# Designing a minibinder for regulator of G-protein signaling 3

A phenylalanine on a loop between helices is the landmark of this site on regulator of G-protein signaling 3, and the 69-residue starting minibinder gathers side chains around it. All structures and binding effects here come from modeling, and none has been tested by experiment.

Target sequence: MKNRLTFLRKRNESPGSNPSCKLDKAMKSVKPTPEEALRWGESLDKLLVHKYGLAAFRAFLRTEFSEENLEFWLACEDYKKIKSQSKMASKAKKIFSEYIAIQSCKEVNLDSYTREHTKENLQNITCSCFDLAQKRIYGLMEKDSYPRFLRSELYVDLVNQKKPNSMSASSS

Starting binder: PPPRFAGMSEEELIEKARRRFPRFTEEDLEDVRAIIASAKSEEELRRRLRRAFLAATNYIRYGEYYRPQ

Here is the predicted structure of the unmutated complex.
């Protein structure tokens, strides 16, 4: 049986227009040592907690048209820090409409069960509303894009640390 | 001239799709080419490729299809 994947019909509903270059600022900071970059290969957690590593992974995901998965994960981290119930409720609705709702402009890769579970959580908003969705997105990145990132020219160059002109330029 | 994304040509975009989705058939890749050929701006190209790849990933990882209803 032929395994043809179904592409979206030509539905142009996103008002997409995010200027993409937050990476540019972090990537202009001090480059990691090869040892620091090598540690990112030990786990996705180590990649995501490093400022330069996070920016590099974001740049990689952008070339794969999936940076919204990382944006959602980070938004969930910030959501869990909210103390005010009213701000939490407002933010939860915004995260859902932006990332989880079907056909939303930043829709992320979630299965139907997780999507519905998260929708039901909005009936009684808590700090844990997105925990399942966040875990699923993390797991997707860990199994899918993270291994490809570790094979990317971007990551391999940082680990091998080709003789960088940037240190000479920054000293002048 | 057709729009580019991040400086990538059509063939570079197709090769990236092939590497990311090794189970794509040539018919799947033709759908990707059609998007690249018909998009009129980098923003439209990004949006439409993103939707196509999101659908492909959801199918591969979750066995779910997009159904316009």
């Amino acid at each position: 049986m032929k395994n043809r994947l179904t592409f979206l019909r030509k539905r142009n509903e996103s008002p997409g227009s995010n200027p993409s270059c937050k990476l540019d600022k972090a990537m202009k900071s001090v480059k990691p040592t090869p040892e620091e970059a090598l540690r990112w290969g030990e786990s996705l957690d180590k990649l995501l907690v490093h400022k330069y590593g996070l920016a590099a992974f974001r740049a990689f995901l952008r070339t794969e048209f999936s940076e919204e998965n990382l944006e959602f994960w980070l938004a969930c981290e910030d959501y869990k820090k909210i103390k005010s119930q009213s701000k939490m409720a407002s933010k939860a609705k915004k995260i859902f409409s932006e990332y989880i709702a079907i056909q939303s402009c930043k829709e992320v890769n979630l299965d139907s069960y997780t999507r519905e579970h998260t929708k039901e959580n909005l009936q009684n908003i808590t700090c844990s509303c997105f925990d399942l969705a966040q875990k699923r997105i993390y797991g997707l990145m860990e199994k899918d894009s993270y291994p490809r990132f570790l094979r990317s020219e971007l990551y391999v160059d940082l680990v091998n640390q080709k003789k960088p002109n940037s240190m000479s330029a920054s000293s002048s | 001239p057709p729009p580019r994304f991040a400086g990538m040509s059509e063939e570079e975009l197709i090769e990236k799709a092939r590497r990311r989705f090794p189970r794509f058939t040539e018919e799947d890749l033709e759908d990707v080419r059609a998007i690249i050929a018909s998009a009129k701006s980098e923003e439209e190209l990004r949006r439409r490729l993103r939707r196509a790849f999101l659908a492909a990933t959801n199918y591969i990882r979750y066995g779910e299809y997009y159904r316009p209803q």

That phenylalanine is the target's F65. Mutations always refer to the binder, and each mutant is compared with the reference, the best design up to that point.

## The loop after helix 1

Binder F24 rests against target L5. What does F24I do?

Prediction: Binding is expected to weaken sharply. I24 finds no stable partner, the binder shifts, and its K16 leaves target T63. The shorter, branched side chain probably cannot replace the ring's reach.

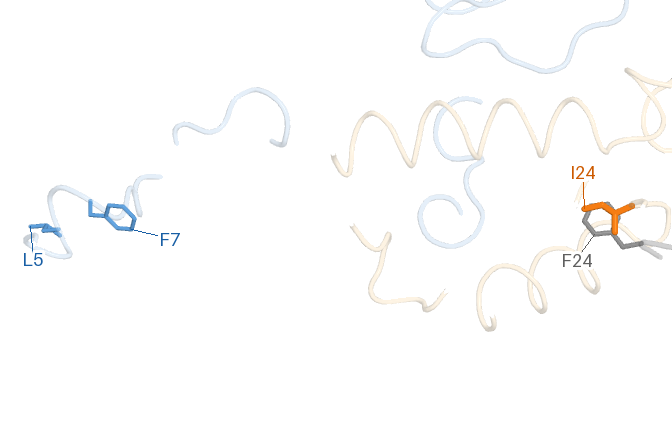
F24I near target L5 and F7, with the old side chain gray, the new one orange and target residues blue. Dashes in these pictures mark polar contacts in a single prediction; a bond that most other predictions lack is treated as absent in the text.

## Helix 3 and the target's acidic residues

Binder R46 touches target F65 and forms salt bridges with E67 and E68, while binder R48 has no steady partner. How does R46K/R48L fare?

Prediction: Predicted affinity decreases. K46 retains target F65 and E67 but loses E68, and L48 makes no lasting contact. Arginine's broader charged group may bridge the glutamates better, though neither mutation is tested alone.

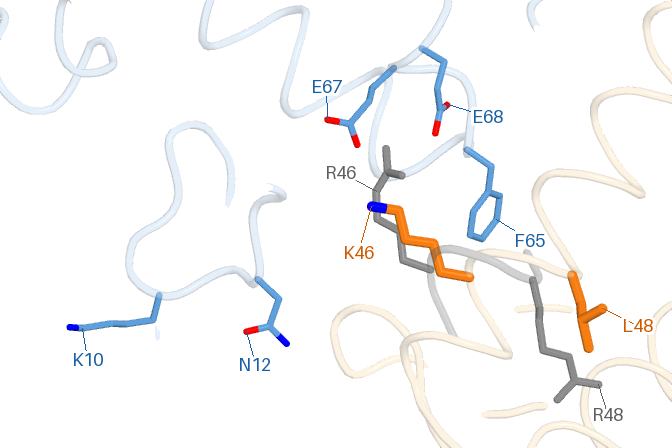
R46K/R48L with target F65, E67 and E68.

Binder R50 lies against target F65 and K106, pairs with E68, and hydrogen-bonds to the backbone of C105 and E107. What follows from R50E?

Prediction: A large loss of affinity is expected. No reliable binding pose emerges. Glutamate would likely repel target E68, and it cannot donate hydrogen bonds to backbone carbonyls.

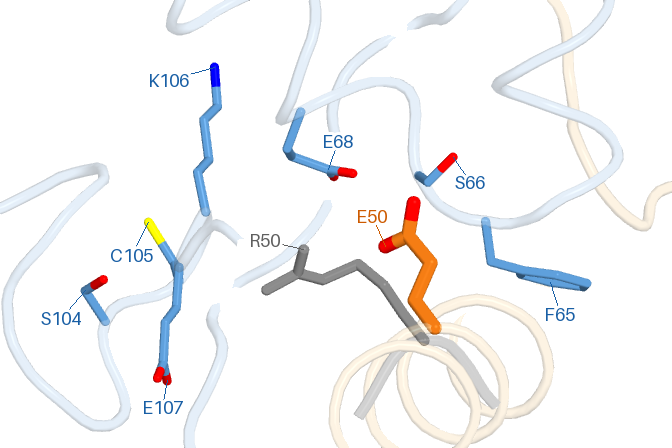
R50E laid onto the earlier design's pose, near target F65, E68, C105 and E107.

Binder R61 covers target L140 and forms a salt bridge with D144. What is the effect of R61G?

Prediction: Predicted affinity decreases steeply. The binder moves, and G61 offers only a backbone hydrogen bond to target K143. Glycine gives up the side-chain contacts and may also loosen the helix.

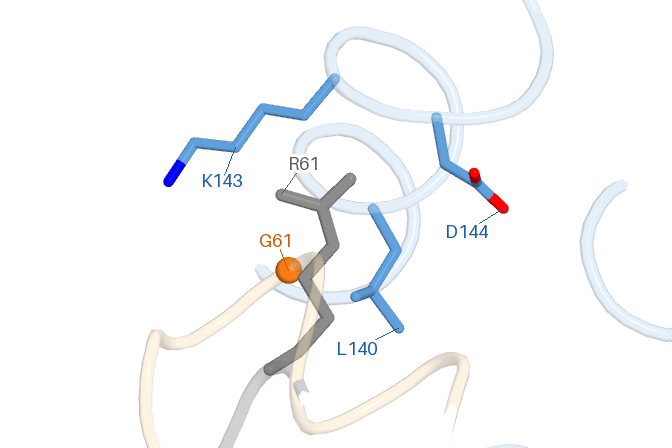
R61G with target L140, K143 and D144.

What about R61Y/R67P, which replaces that same arginine along with a binder loop residue that has no steady contact?

Prediction: The pair is predicted to strengthen binding and becomes the reference. Y61 lies against target L140, K143 and D144, hydrogen-bonding to D144. Binder P67 meets target R11, and binder P68 reaches target I102. Tyrosine plausibly combines broad packing with a polar bond, while proline may stiffen the loop; their contributions cannot be separated.

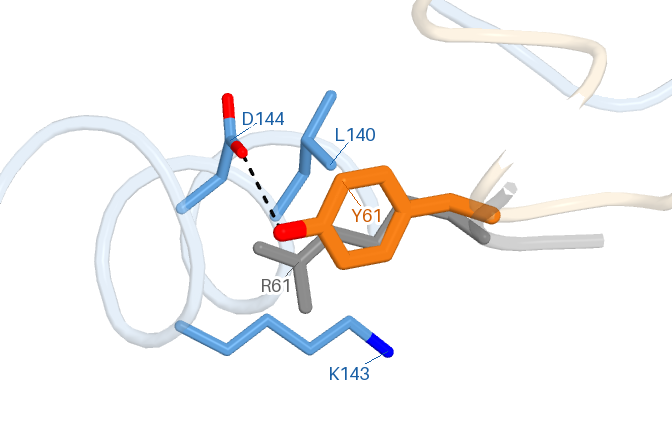
R61Y with target L140, K143 and D144.

## Around target F65 and N109 to S112

Binder F53 contacts target F65, and binder E64 hydrogen-bonds to target S112 while sitting near the like-charged D111. Where does F53L/E64L lead?

Prediction: It is expected to hurt binding badly. L53 still touches target F65, but L64 loses its partners, the pose changes, and binder Y66 leaves target Q103 and E107. Lost hydrogen bonds to S112 may outweigh any relief of repulsion, although the smaller residue at 53 could also be responsible.

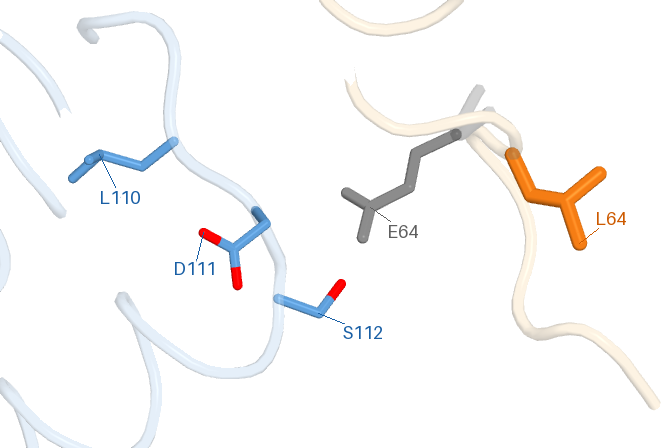
E64L with target L110, D111 and S112.

Binder D31 touches target L5. Binder Y62 lies along target N109, L110 and D111, hydrogen-bonding to the N109 backbone. How does D31V/Y62F compare?

Prediction: Predicted affinity is about the same, so the reference stays. V31 touches target L5 and R9, while F62 keeps the packing without the hydrogen bond. The hydroxyl seems dispensable, unless new contacts offset its loss.

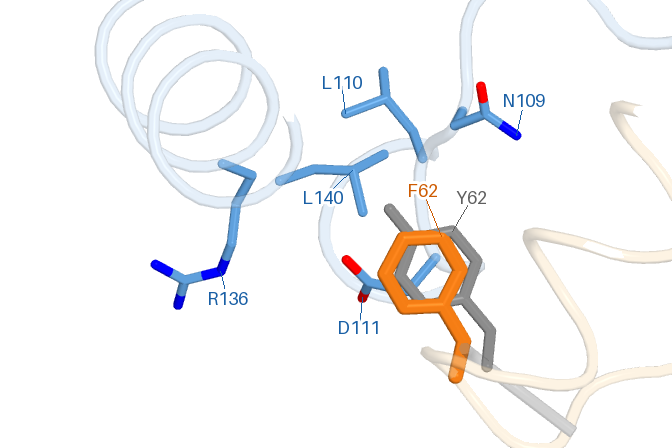
Y62F with target N109, L110 and D111.

Binder A6 has no regular partner. What happens with A6D/Y62F, which also removes that hydroxyl?

Prediction: Little change in binding is expected. D6 stays unengaged and F62 packs as before, strengthening the inference that the ring matters more than its hydroxyl.

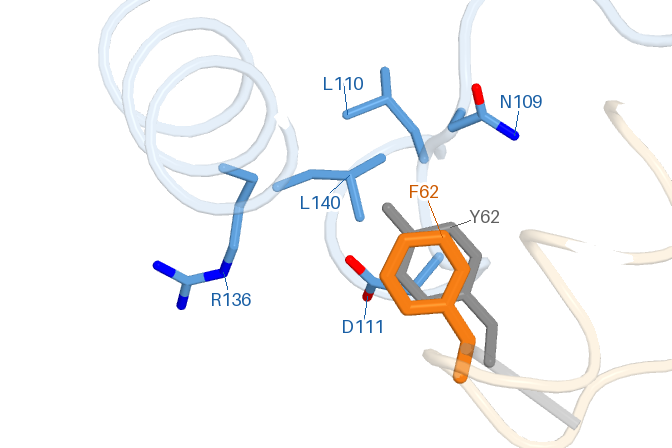
Y62F from A6D/Y62F, with target N109, L110 and D111.

## Helices 3 and 1

Binder R48 holds no steady contact with the target. What does R48A do?

Prediction: Predicted affinity holds level. A48 likewise has no partner. This hints that R46K caused the earlier decline, though leucine at 48 could behave differently from alanine.

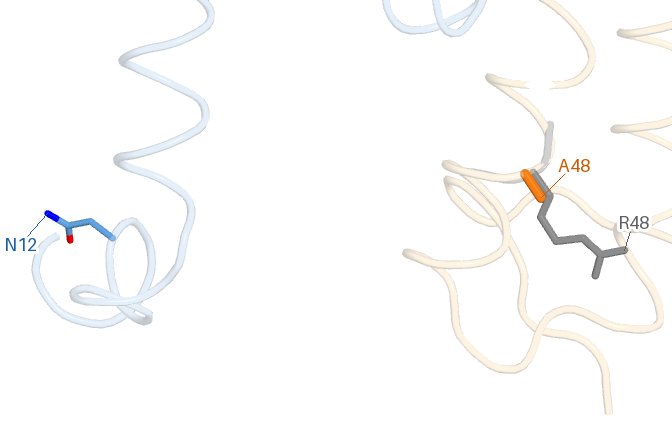
R48A near target N12.

In the current reference, binder K16 only grazes target T63. How does K16V fare?

Prediction: Predicted affinity increases, and this mutant becomes the reference. V16 settles against target E64. Binder L13 regains target F65, and binder R20 trades a salt bridge with target D144 for a hydrogen bond to the target's E64 backbone. A compact nonpolar side chain may seat helix 1 more snugly.

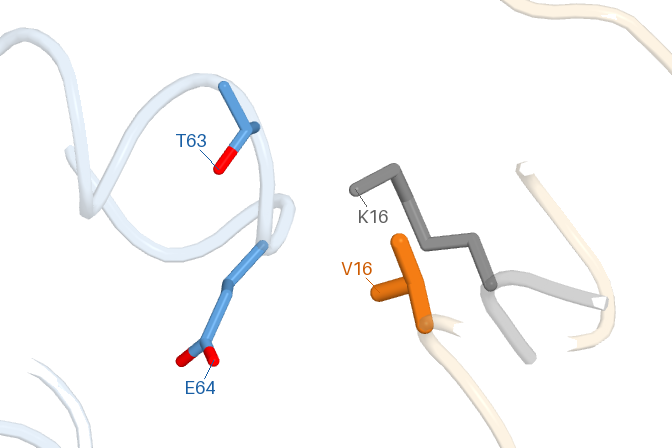
K16V with target T63 and E64.

## Aromatic side chains across the interface

Binder Y65, in the C-terminal loop, leans on target F7. What comes of Y65V?

Prediction: Binding is predicted to stay much the same. V65 loses the contact and the pose adjusts, suggesting that this aromatic pairing adds little.

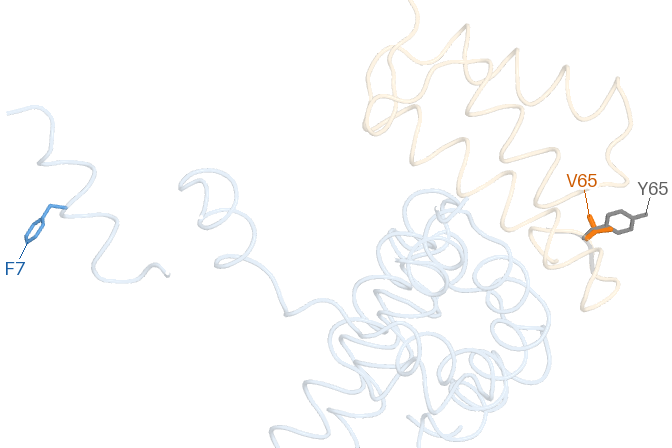
Y65V with target F7.

Binder F5, in the N-terminal loop, touches target R62 and F65. What is the effect of F5N?

Prediction: No clear change in affinity is expected. N5 has no stable contact, but other binder residues still surround target F65, which may explain the tolerance.

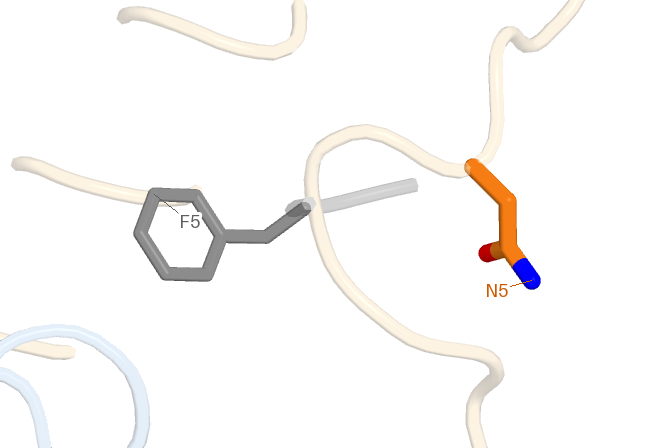
F5N with the old binder laid onto the new pose and no target residue close enough to draw.

Binder F53 meets target F65 from helix 3. What does F53W bring?

Prediction: It is expected to reduce affinity. W53 keeps that contact, but binder L13 loses target F65 and binder R20 leaves target E64 for D144. The larger ring may crowd helix 1.

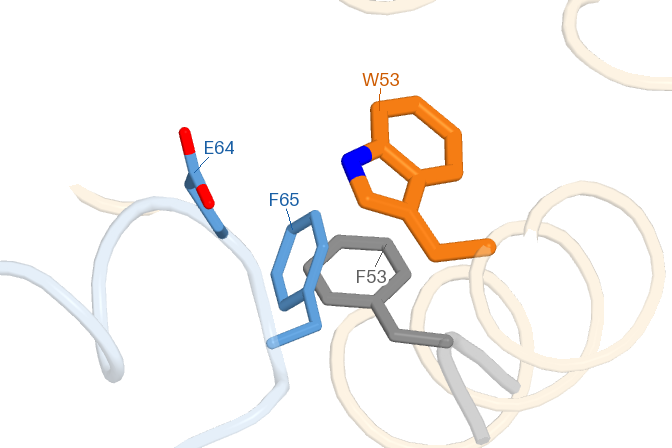
F53W with target E64 and F65.

Binder D28 hydrogen-bonds to the backbone of target R4, and binder Y62 lines target N109 to D111. How does D28W/Y62T perform?

Prediction: This pair is predicted to weaken binding. W28 finds no steady partner, T62 touches only target D111, and the binder shifts. Losing the ring at 62 is a plausible cause, as is losing the hydrogen bond at 28.

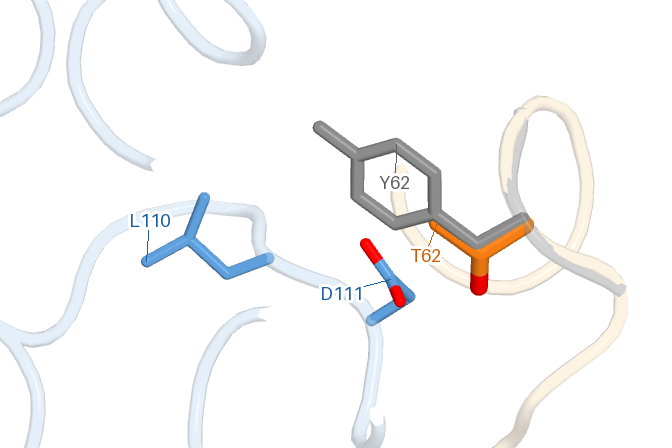
Y62T with target L110 and D111, the old binder laid onto the new pose.

## The C-terminal loop beside target E107

Binder Y66 hydrogen-bonds to the backbone of target Q103 and to E107, against which it also rests. What follows from Y66E?

Prediction: Predicted affinity is essentially unchanged. E66 loses those bonds and sits near the like-charged target E107. In the shifted pose, binder L54 gains packing against target V108 and N109, which may compensate.

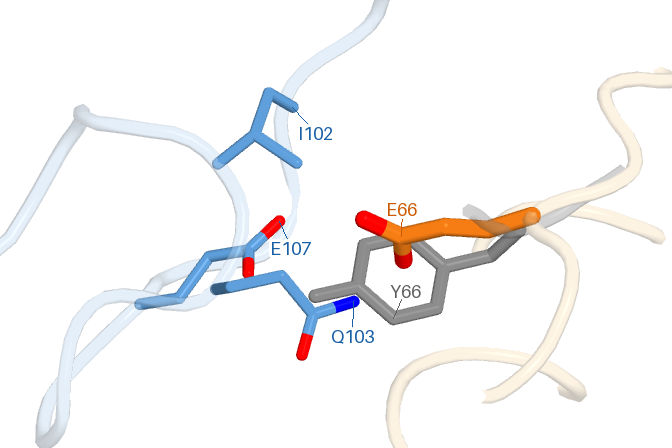
Y66E with target I102, Q103 and E107, the old binder laid onto the new pose.

Binder D31 now pairs with target R4 and touches L5, while binder Y66 holds target Q103 and E107. What does D31S/Y66D do?

Prediction: It is expected neither to help nor to hurt appreciably. S31 keeps only target L5, D66 has no steady partner, and the pose shifts, again bringing binder L54 against target V108 and N109. Neither original side chain appears essential.

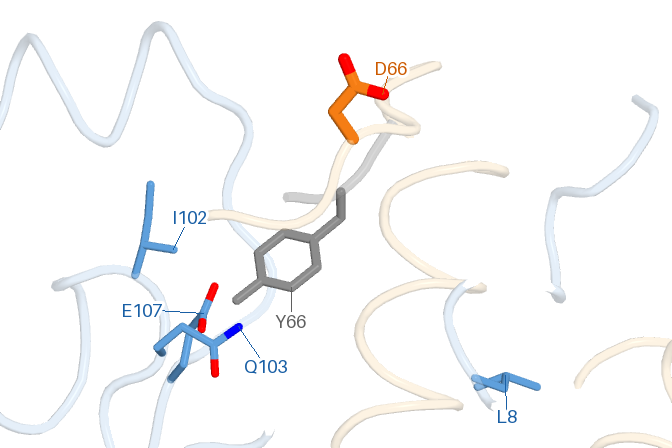
Y66D with target I102, Q103 and E107.

## What the target asks of a binder

The best design carries K16V/R61Y/R67P. It is predicted to bind more strongly than the start, with a confidently modeled interface.

Final binder: PPPRFAGMSEEELIEVARRRFPRFTEEDLEDVRAIIASAKSEEELRRRLRRAFLAATNYIYYGEYYPPQ

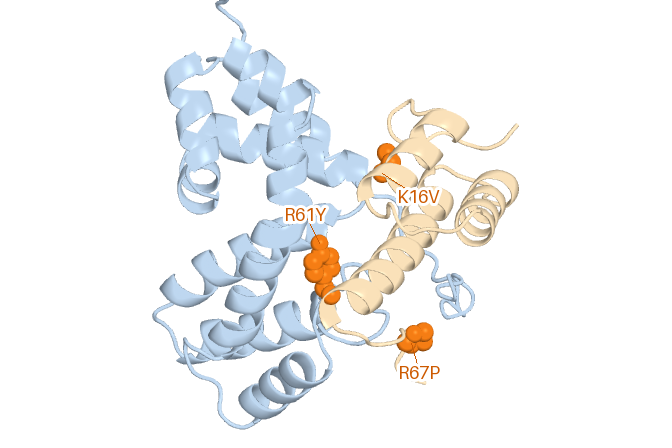
The final complex, with the target pale blue, the binder pale orange and side chains that differ from the start as orange spheres.

The predictions favor a binder whose helix 3 carries the interface: arginine at 50, and probably 46, facing target E68; phenylalanine at 53 against target F65; and a large side chain at 61, such as tyrosine, that covers target L140 and bonds to D144. They also favor valine at 16 beside target E64 and phenylalanine at 24 against target L5. Evidence from paired mutations leans toward proline at 67, an aromatic ring at 62, and hydrogen-bonding side chains at 28 and 64.

Binder positions 5, 6, 31, 48, 65 and 66 appear more forgiving. The modeled results argue against a negative charge at 50, glycine at 61, isoleucine in place of the ring at 24, and extra bulk at 53.